Student: Which surface of the target, a hemerythrin family protein from Aquificales, does this nanobody cover?

Tutor: A helical patch where aromatic and aliphatic side chains lie among polar and acidic ones. The structures and binding effects are all predictions, and experiments might disagree.

Student: Here is the target: MIEFGSELILGIENIDKEHRTLVDMLNHTYKLLKTSDAKDKDKIAEINEFFIGNLIAYVELHLNNEEEFMKSIEYPELSSHKLVHGIFRSEIYNLLPYVERGDPKGYRQALSLSWGWLYNHIARTDKKYAVWAKKHIKF

And the starting nanobody, numbered sequentially along its chain: QVQLVESGGGLVQVGGSLRLSCVVSGSIRYSYAMGWYRQAPGKRREMVADIFAFGITNYAGSVKGRFTISRDNAKKTSYLQMNNVKPEDTGVYYCRLWTYNSYWGQGTQVTVSS

The predicted pose of the binder on its target:
């Protein structure tokens, strides 16, 4: 379980709300996995639908919104930040076949990757544009 | 195997209301996130609204407060309630099912007249 601590708060209301939603979806996916039986096809389908159809979909929405925000404030490192987003997208897409097969190990790997990436991305990489914006842009 | 069919489009007067429906058929067991997009003549397709699990929604700024996305999971249907429509709402409205392959409907025309 992940707590949304102060180190994840950027001070940008819409972005912080989206980050809280991502954490909530990750925690829900963990809950589904805790109660799953690899032989229960209906439970595996529920996890697949939530992970692929909600969590991953929301991640893509969020990354696009974040890039538009950085563009709107003319953040000078936008291009390098987009590359980081692209790498994450590629890594997640490489895991999707394992998730679709209903492999519990594949789910745990995908969640661990997603959490580790999300935490570091928000706490370190996203923080950079938030700090830059506070120094250079009134919003 | 998965098909999305929009309905409910048509002519609507400025300030009026219209409700679009998108029915999903095929081997979908649980509701995936769904969205509505639109494309006006000469413009690229743009997001209008998305609906996720737990009632989480997202709206384009131009429609916030006027449009409401909803869903009926038992009927595998997403709805877009369009209130107080404006001429700029004219376009073809597409339903989208959020998967990594993404499924789209055929589109339904909405025309806002004065």
């Amino acid at each position: 379980m992940i707590e949304f601590g102060s180190e994840l708060i950027l001070g940008i209301e819409n972005i912080d709300k989206e980050h809280r939603t991502l954490v909530d979806m990750l925690n829900h996916t963990y809950k589904l996995l805790k109660t799953s039986d690899a032989k229960d096809k209906d439970k595996i389908a529920e996890i697949n639908e939530f992970f692929i159809g909600n969590l991953i979909a929301y991640v893509e929405l969020h990354l696009n919104n974040e890039e538009e925000f950085m563009k709107s404030i003319e953040y000078p490192e936008l291009s390098s930040h987009k590359l980081v987003h692209g790498i994450f997208r590629s890594e997640i897409y490489n895991l999707l076949p394992y998730v679709e097969r209903g492999d519990p190990k594949g789910y745990r790997q995908a969640l661990s990757l997603s959490w580790g990436w999300l935490y570091n991305h928000i706490a370190r990489t996203d923080k950079k544009y938030a700090v830059w914006a506070k120094k250079h842009i009134k919003f | 195997q998965v098909q999305l069919v929009e309905s409910g489009g048509g002519l609507v007067q400025v300030g009026g209301s219209l409700r679009l429906s998108c029915v999903v058929s095929g081997s979908i067991r649980y509701s995936y996130a769904m969205g509505w997009y639109r494309q006006a003549p000469g413009k690229r397709r743009e997001m209008v609204a998305d609906i996720f699990a737990f009632g989480i929604t997202n709206y384009a700024g131009s429609v916030k407060g006027r449009f409401t996305i909803s869903r009926d999971n038992a009927k595998k249907t997403s709805y877009l309630q369009m209130n107080n429509v404006k001429p700029e709402d004219t376009g073809v409205y597409y339903c989208r099912l959020w998967t990594y392959n993404s499924y789209w409907g055929q589109g339904t025309q909405v025309t806002v007249s004065s």

Round one makes the binder substitutions R29Y in CDR1, and F52L and F54Y in CDR2. What happens?

Tutor: R29 forms a salt bridge with target D42, F52 rests on target M25, A57, Y58 and L61, and F54 meets target H28 and F50. The calculation strongly disfavors the variant. It has no reliable placement, so the cause is unclear, and the starting design remains the baseline.

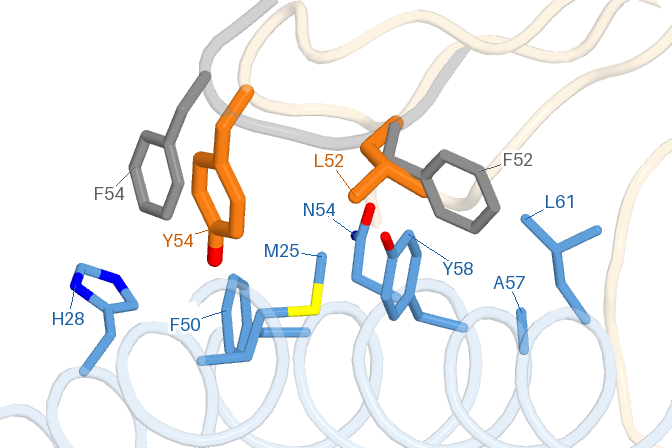
F52L and F54Y overlaid on the earlier pose near target H28, F50 and Y58, with old side chains gray, new ones orange and target residues blue. Throughout, dashed lines are the polar contacts of just the one model drawn; the text follows the consensus of the predictions, so the two can differ.

Student: What about F54Y with Y32N in CDR1?

Tutor: Y32 lies against target E49 and G53, and F54 against target H28 and F50. Computed binding hardly moves, so the baseline stays. N32 keeps only G53, while Y54 adds a hydrogen bond to H28. Loss and gain may cancel.

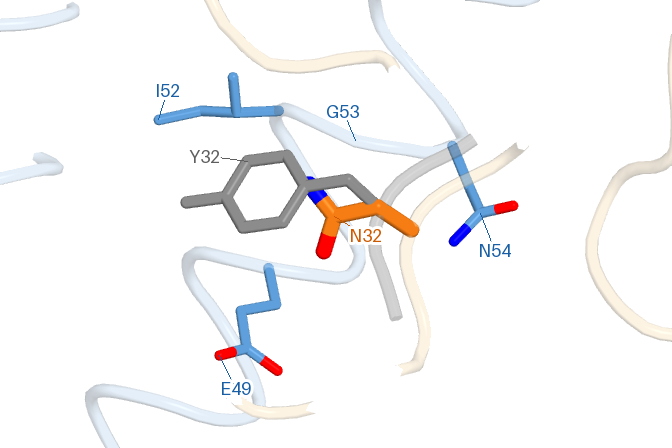
Y32N beside target E49 and G53.

Student: And F54W with Y100L in CDR3?

Tutor: F54 has those same two partners, and Y100 touches target L96 and E100. The modelled interaction gets stronger, making this the baseline. W54 additionally covers target D24 and M25, while L100 sits between target I52 and L96. A broader ring and a nonpolar side chain plausibly suit these spots, though either could supply the gain.

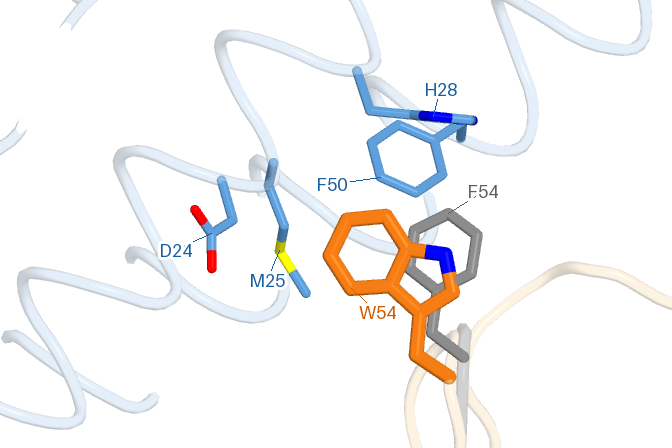
F54W among target D24, M25, H28 and F50.

Student: How do R29H and, in CDR2, N58I fare?

Tutor: In this baseline R29 pairs with target E49, and N58 touches target L61. The modelled interface is about as good as before, and neither is kept. H29 still meets E49 without the salt bridge. I58 stays on L61, joined by binder D50 and W98, which may compensate.

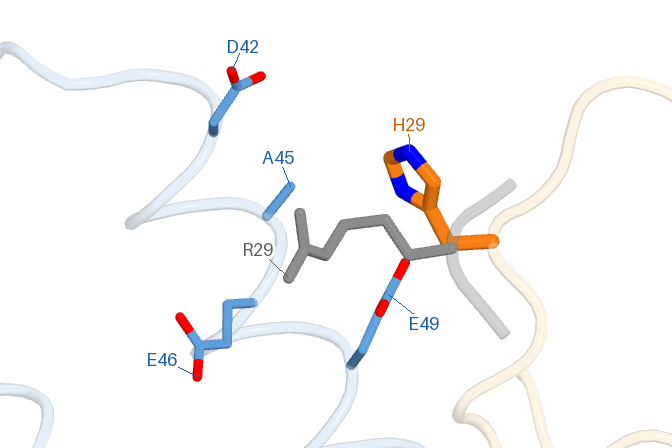
R29H near target D42 and E49.

Student: Suppose we make Y32F and W54F.

Tutor: Y32 contacts target E49 and G53, while W54 spans target D24, M25, H28 and F50. Computed binding goes down sharply. F32 loses E49, and F54 loses D24 and M25. Reduced coverage at both sites probably contributes.

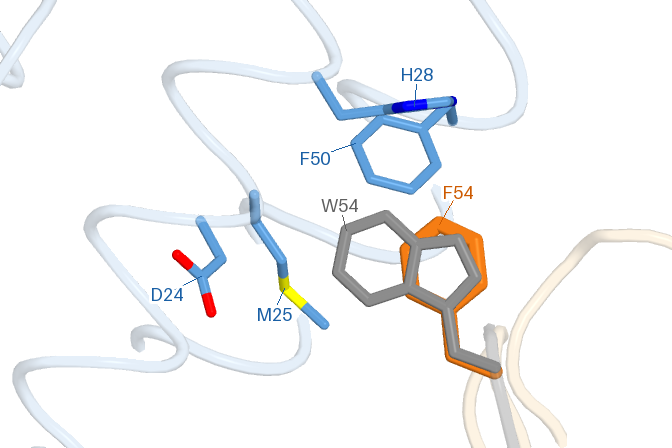
W54F against target D24, M25, H28 and F50.

Student: What do A33L in CDR1 and I56R in CDR2 do?

Tutor: A33 makes a backbone-to-backbone hydrogen bond with target G53, and binder I56 grazes target T21, M25 and Y58. The pair is predicted to destabilize the complex severely, and no trustworthy pose emerges. Leucine might crowd the close backbone approach, but arginine could also be responsible.

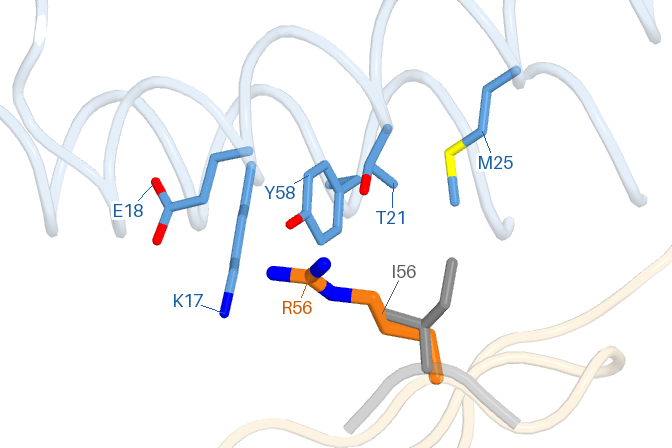
I56R overlaid on the earlier pose near target T21, M25 and Y58.

Student: And T99N with N101P, both in CDR3?

Tutor: T99 only brushes target I52, and N101 has no lasting partner. The calculation favors this pair, which enters the baseline. The new residues touch no more than the old. Binder A53 shifts from target F50 to N54, and R29 loses its salt bridge to target E49. These contacts don't explain the gain, though proline might stiffen the loop.

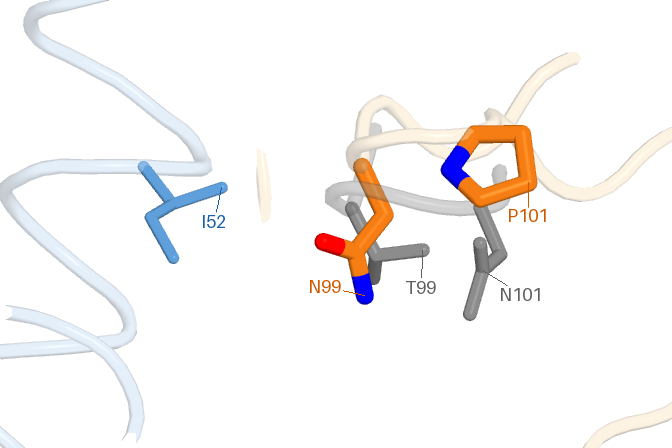
T99N and N101P near target I52.

Student: What follows from W54H and I56V?

Tutor: W54 covers its four target residues, while binder I56 lightly touches target T21, M25 and Y58. The modelled interface deteriorates greatly. H54 retains only target H28, and V56 settles on T21. The smaller, more polar ring probably leaves too much surface uncovered, though valine's share is unknown.

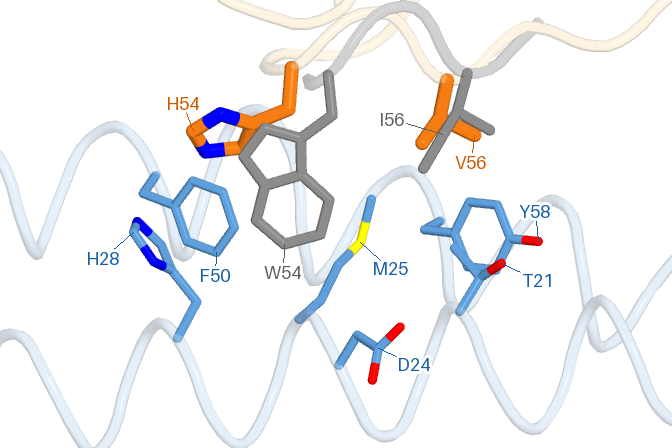
W54H and I56V near target T21, M25, H28 and F50.

Student: How about W54F with L100Y?

Tutor: Alongside W54's patch, this alters L100's packing against target I52, I56 and L96. The modelled interaction gets weaker. F54 again gives up target D24 and M25, and Y100 trades both target isoleucines for Y93. Undoing both substitutions from round three supports their joint value without separating them.

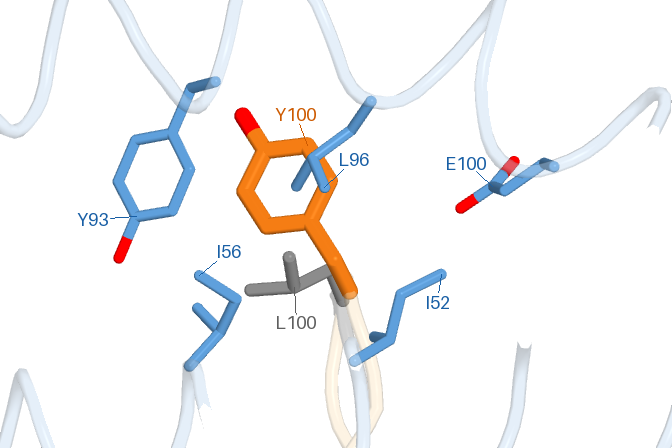
L100Y beside target I52, I56, Y93 and L96.

Student: What if Y32F, A33N and W54V come together?

Tutor: Y32 and A33 meet the target around G53, and W54 lies over target D24, M25, H28 and F50. This combination is heavily disfavored by the calculation, with no dependable binding arrangement. Valine presumably cannot cover what tryptophan does, but the CDR1 changes may hurt too.

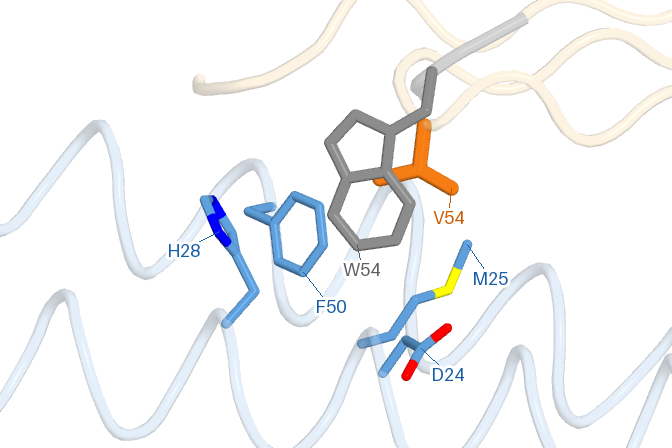
W54V overlaid on the earlier pose near target M25, H28 and F50.

Student: And Y30R in CDR1, with W54F?

Tutor: Y30 leans on target E46 and E49, with a backbone hydrogen bond to the latter, and W54 holds its usual patch. Computed binding goes down. R30 scarcely reaches E49 despite their opposite charges, and F54 keeps only target H28 and F50. Either loss could matter.

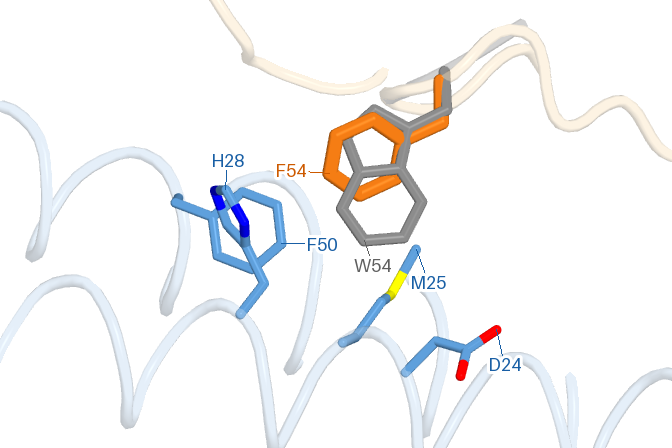
W54F beside target D24, M25, H28 and F50.

Student: What happens with W54K and, in CDR3, W98V?

Tutor: W98 rests on target I56 and A57, and W54 on the patch around target H28. A large destabilization of the complex is predicted, and the binder's position becomes uncertain. Removing two broad rings likely sacrifices much of the packing.

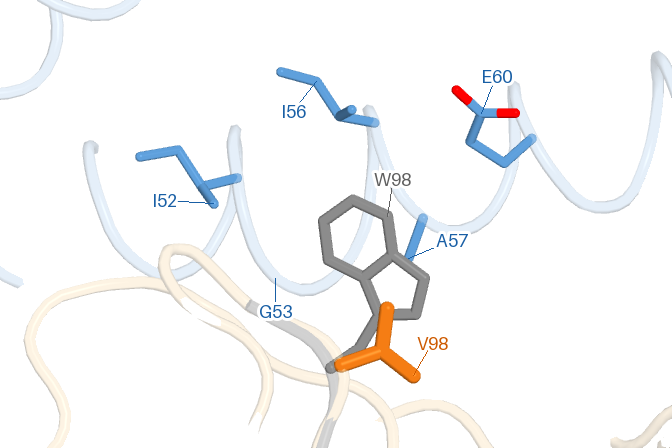
W98V overlaid on the earlier pose near target I56 and A57.

Student: How do R29G, Y30S and F52I turn out?

Tutor: R29 now pairs with target D42, Y30 contacts target E46 and E49, and F52 meets target A57, Y58 and L61. The modelled interface improves, and all three join the baseline. G29 just skims E49, S30 preserves the backbone hydrogen bond to it, and binder I52 exchanges L61 for target N54. Elsewhere, binder Y32 gains a hydrogen bond to target N48, A33 reaches target N54, and binder I56 packs against target Y58. Smaller side chains may let the loops seat better, but none can be credited alone.

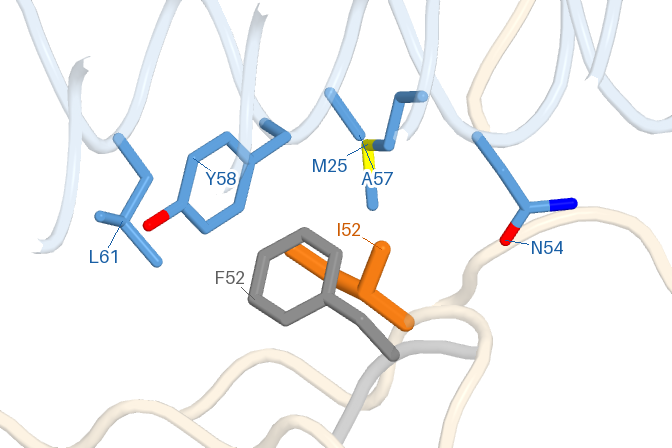
F52I near target N54, A57, Y58 and L61.

Student: What about I56D, N99T and L100F?

Tutor: Binder I56 lies on target Y58, N99 grazes target I52, and L100 nestles among target I52, I92, Y93 and L96. The modelled interaction gets far weaker, leaving no credible pose. Putting a charge at a nonpolar contact may be costly, but that is one of three possible causes.

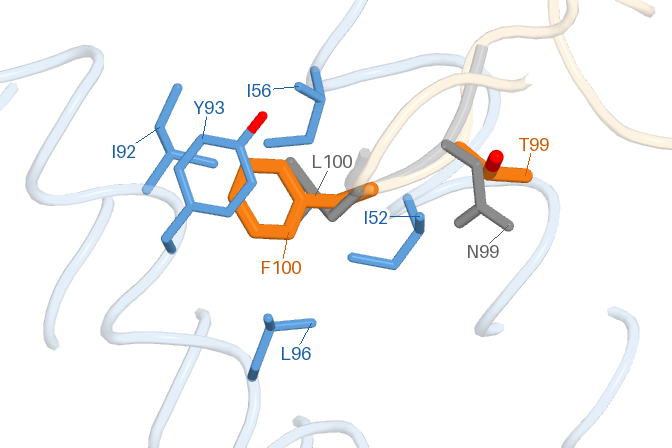
L100F and N99T overlaid on the earlier pose near target I52, I92, Y93 and L96.

Student: And L100F with S30Q?

Tutor: L100 occupies that same cluster, and S30's backbone bonds to target E49. The calculation disfavors the pair. Q30 keeps the bond and binder S31 adds another to E49, but F100 loses target I52 and I92, and Y32 loses its bond to target N48. Those losses may outweigh the addition.

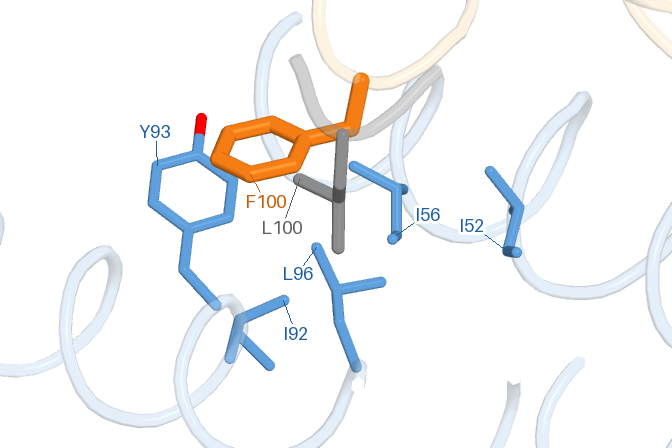
L100F among target I52, I92, Y93 and L96.

Student: What do N58G and L100W give?

Tutor: N58 touches target L61, and L100 has its four partners. Computed binding is essentially level, so the baseline stands. G58 nearly loses L61, and Y32's bond to target N48 disappears. W100 also leaves target I52 and I92, but reaches target P97, while W98 picks up target G53. These additions may offset the losses, so bulk at binder position 100 is not always penalized.

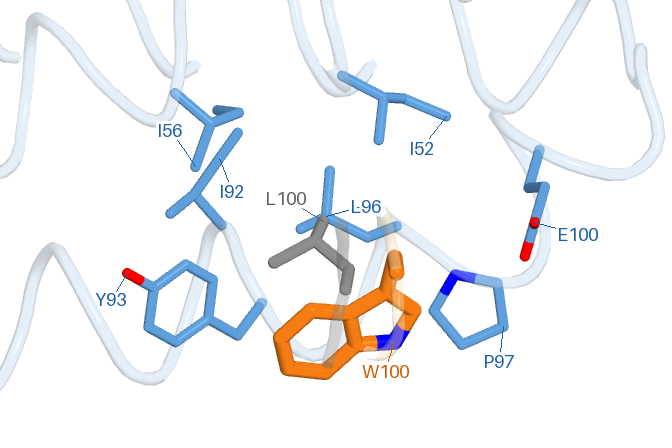
L100W near target Y93, L96 and P97.

Student: Which design comes out best overall?

Tutor: The one from round thirteen, carrying R29G, Y30S, F52I, F54W, T99N, Y100L and N101P. Its computed binding is far above the starting design's, and its interface is predicted with confidence.

Its sequence is: QVQLVESGGGLVQVGGSLRLSCVVSGSIGSSYAMGWYRQAPGKRREMVADIIAWGITNYAGSVKGRFTISRDNAKKTSYLQMNNVKPEDTGVYYCRLWNLPSYWGQGTQVTVSS

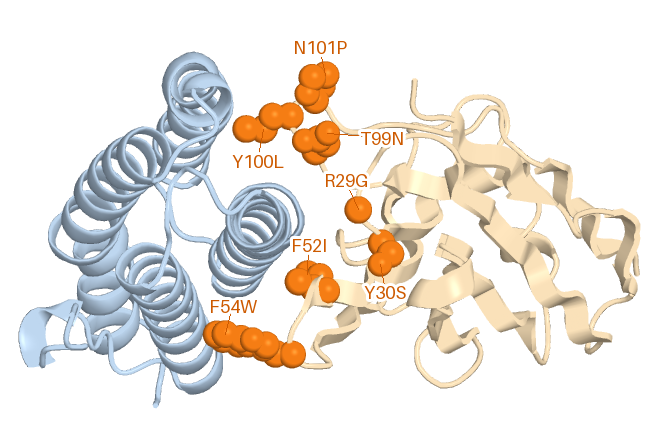
The final complex, with the target pale blue, the binder pale orange and side chains that differ from the start as orange spheres.

Student: So what does this target want from a binder?

Tutor: The predictions favor a broad aromatic side chain at binder position 54, with tryptophan covering target D24, M25, H28 and F50. Every variant replacing that tryptophan fares worse, though each has other substitutions too. At binder position 100 they favor leucine against target I52, I92, Y93 and L96, with tryptophan tolerated alongside N58G.

Between those sites, the favored design uses compact binder residues S30, S31, A33 and A53, whose backbones hydrogen-bond to target E49, G53 and N54. Binder Y32 bonds to target N48, binder I52 and I56 give nonpolar packing around target Y58, and W98 covers target A57 and E60. The salt bridge from binder position 29 appears dispensable.

With the caution that substitutions come in groups, the predictions argue against shrinking either interface tryptophan, enlarging A33, or putting a charge at binder position 56.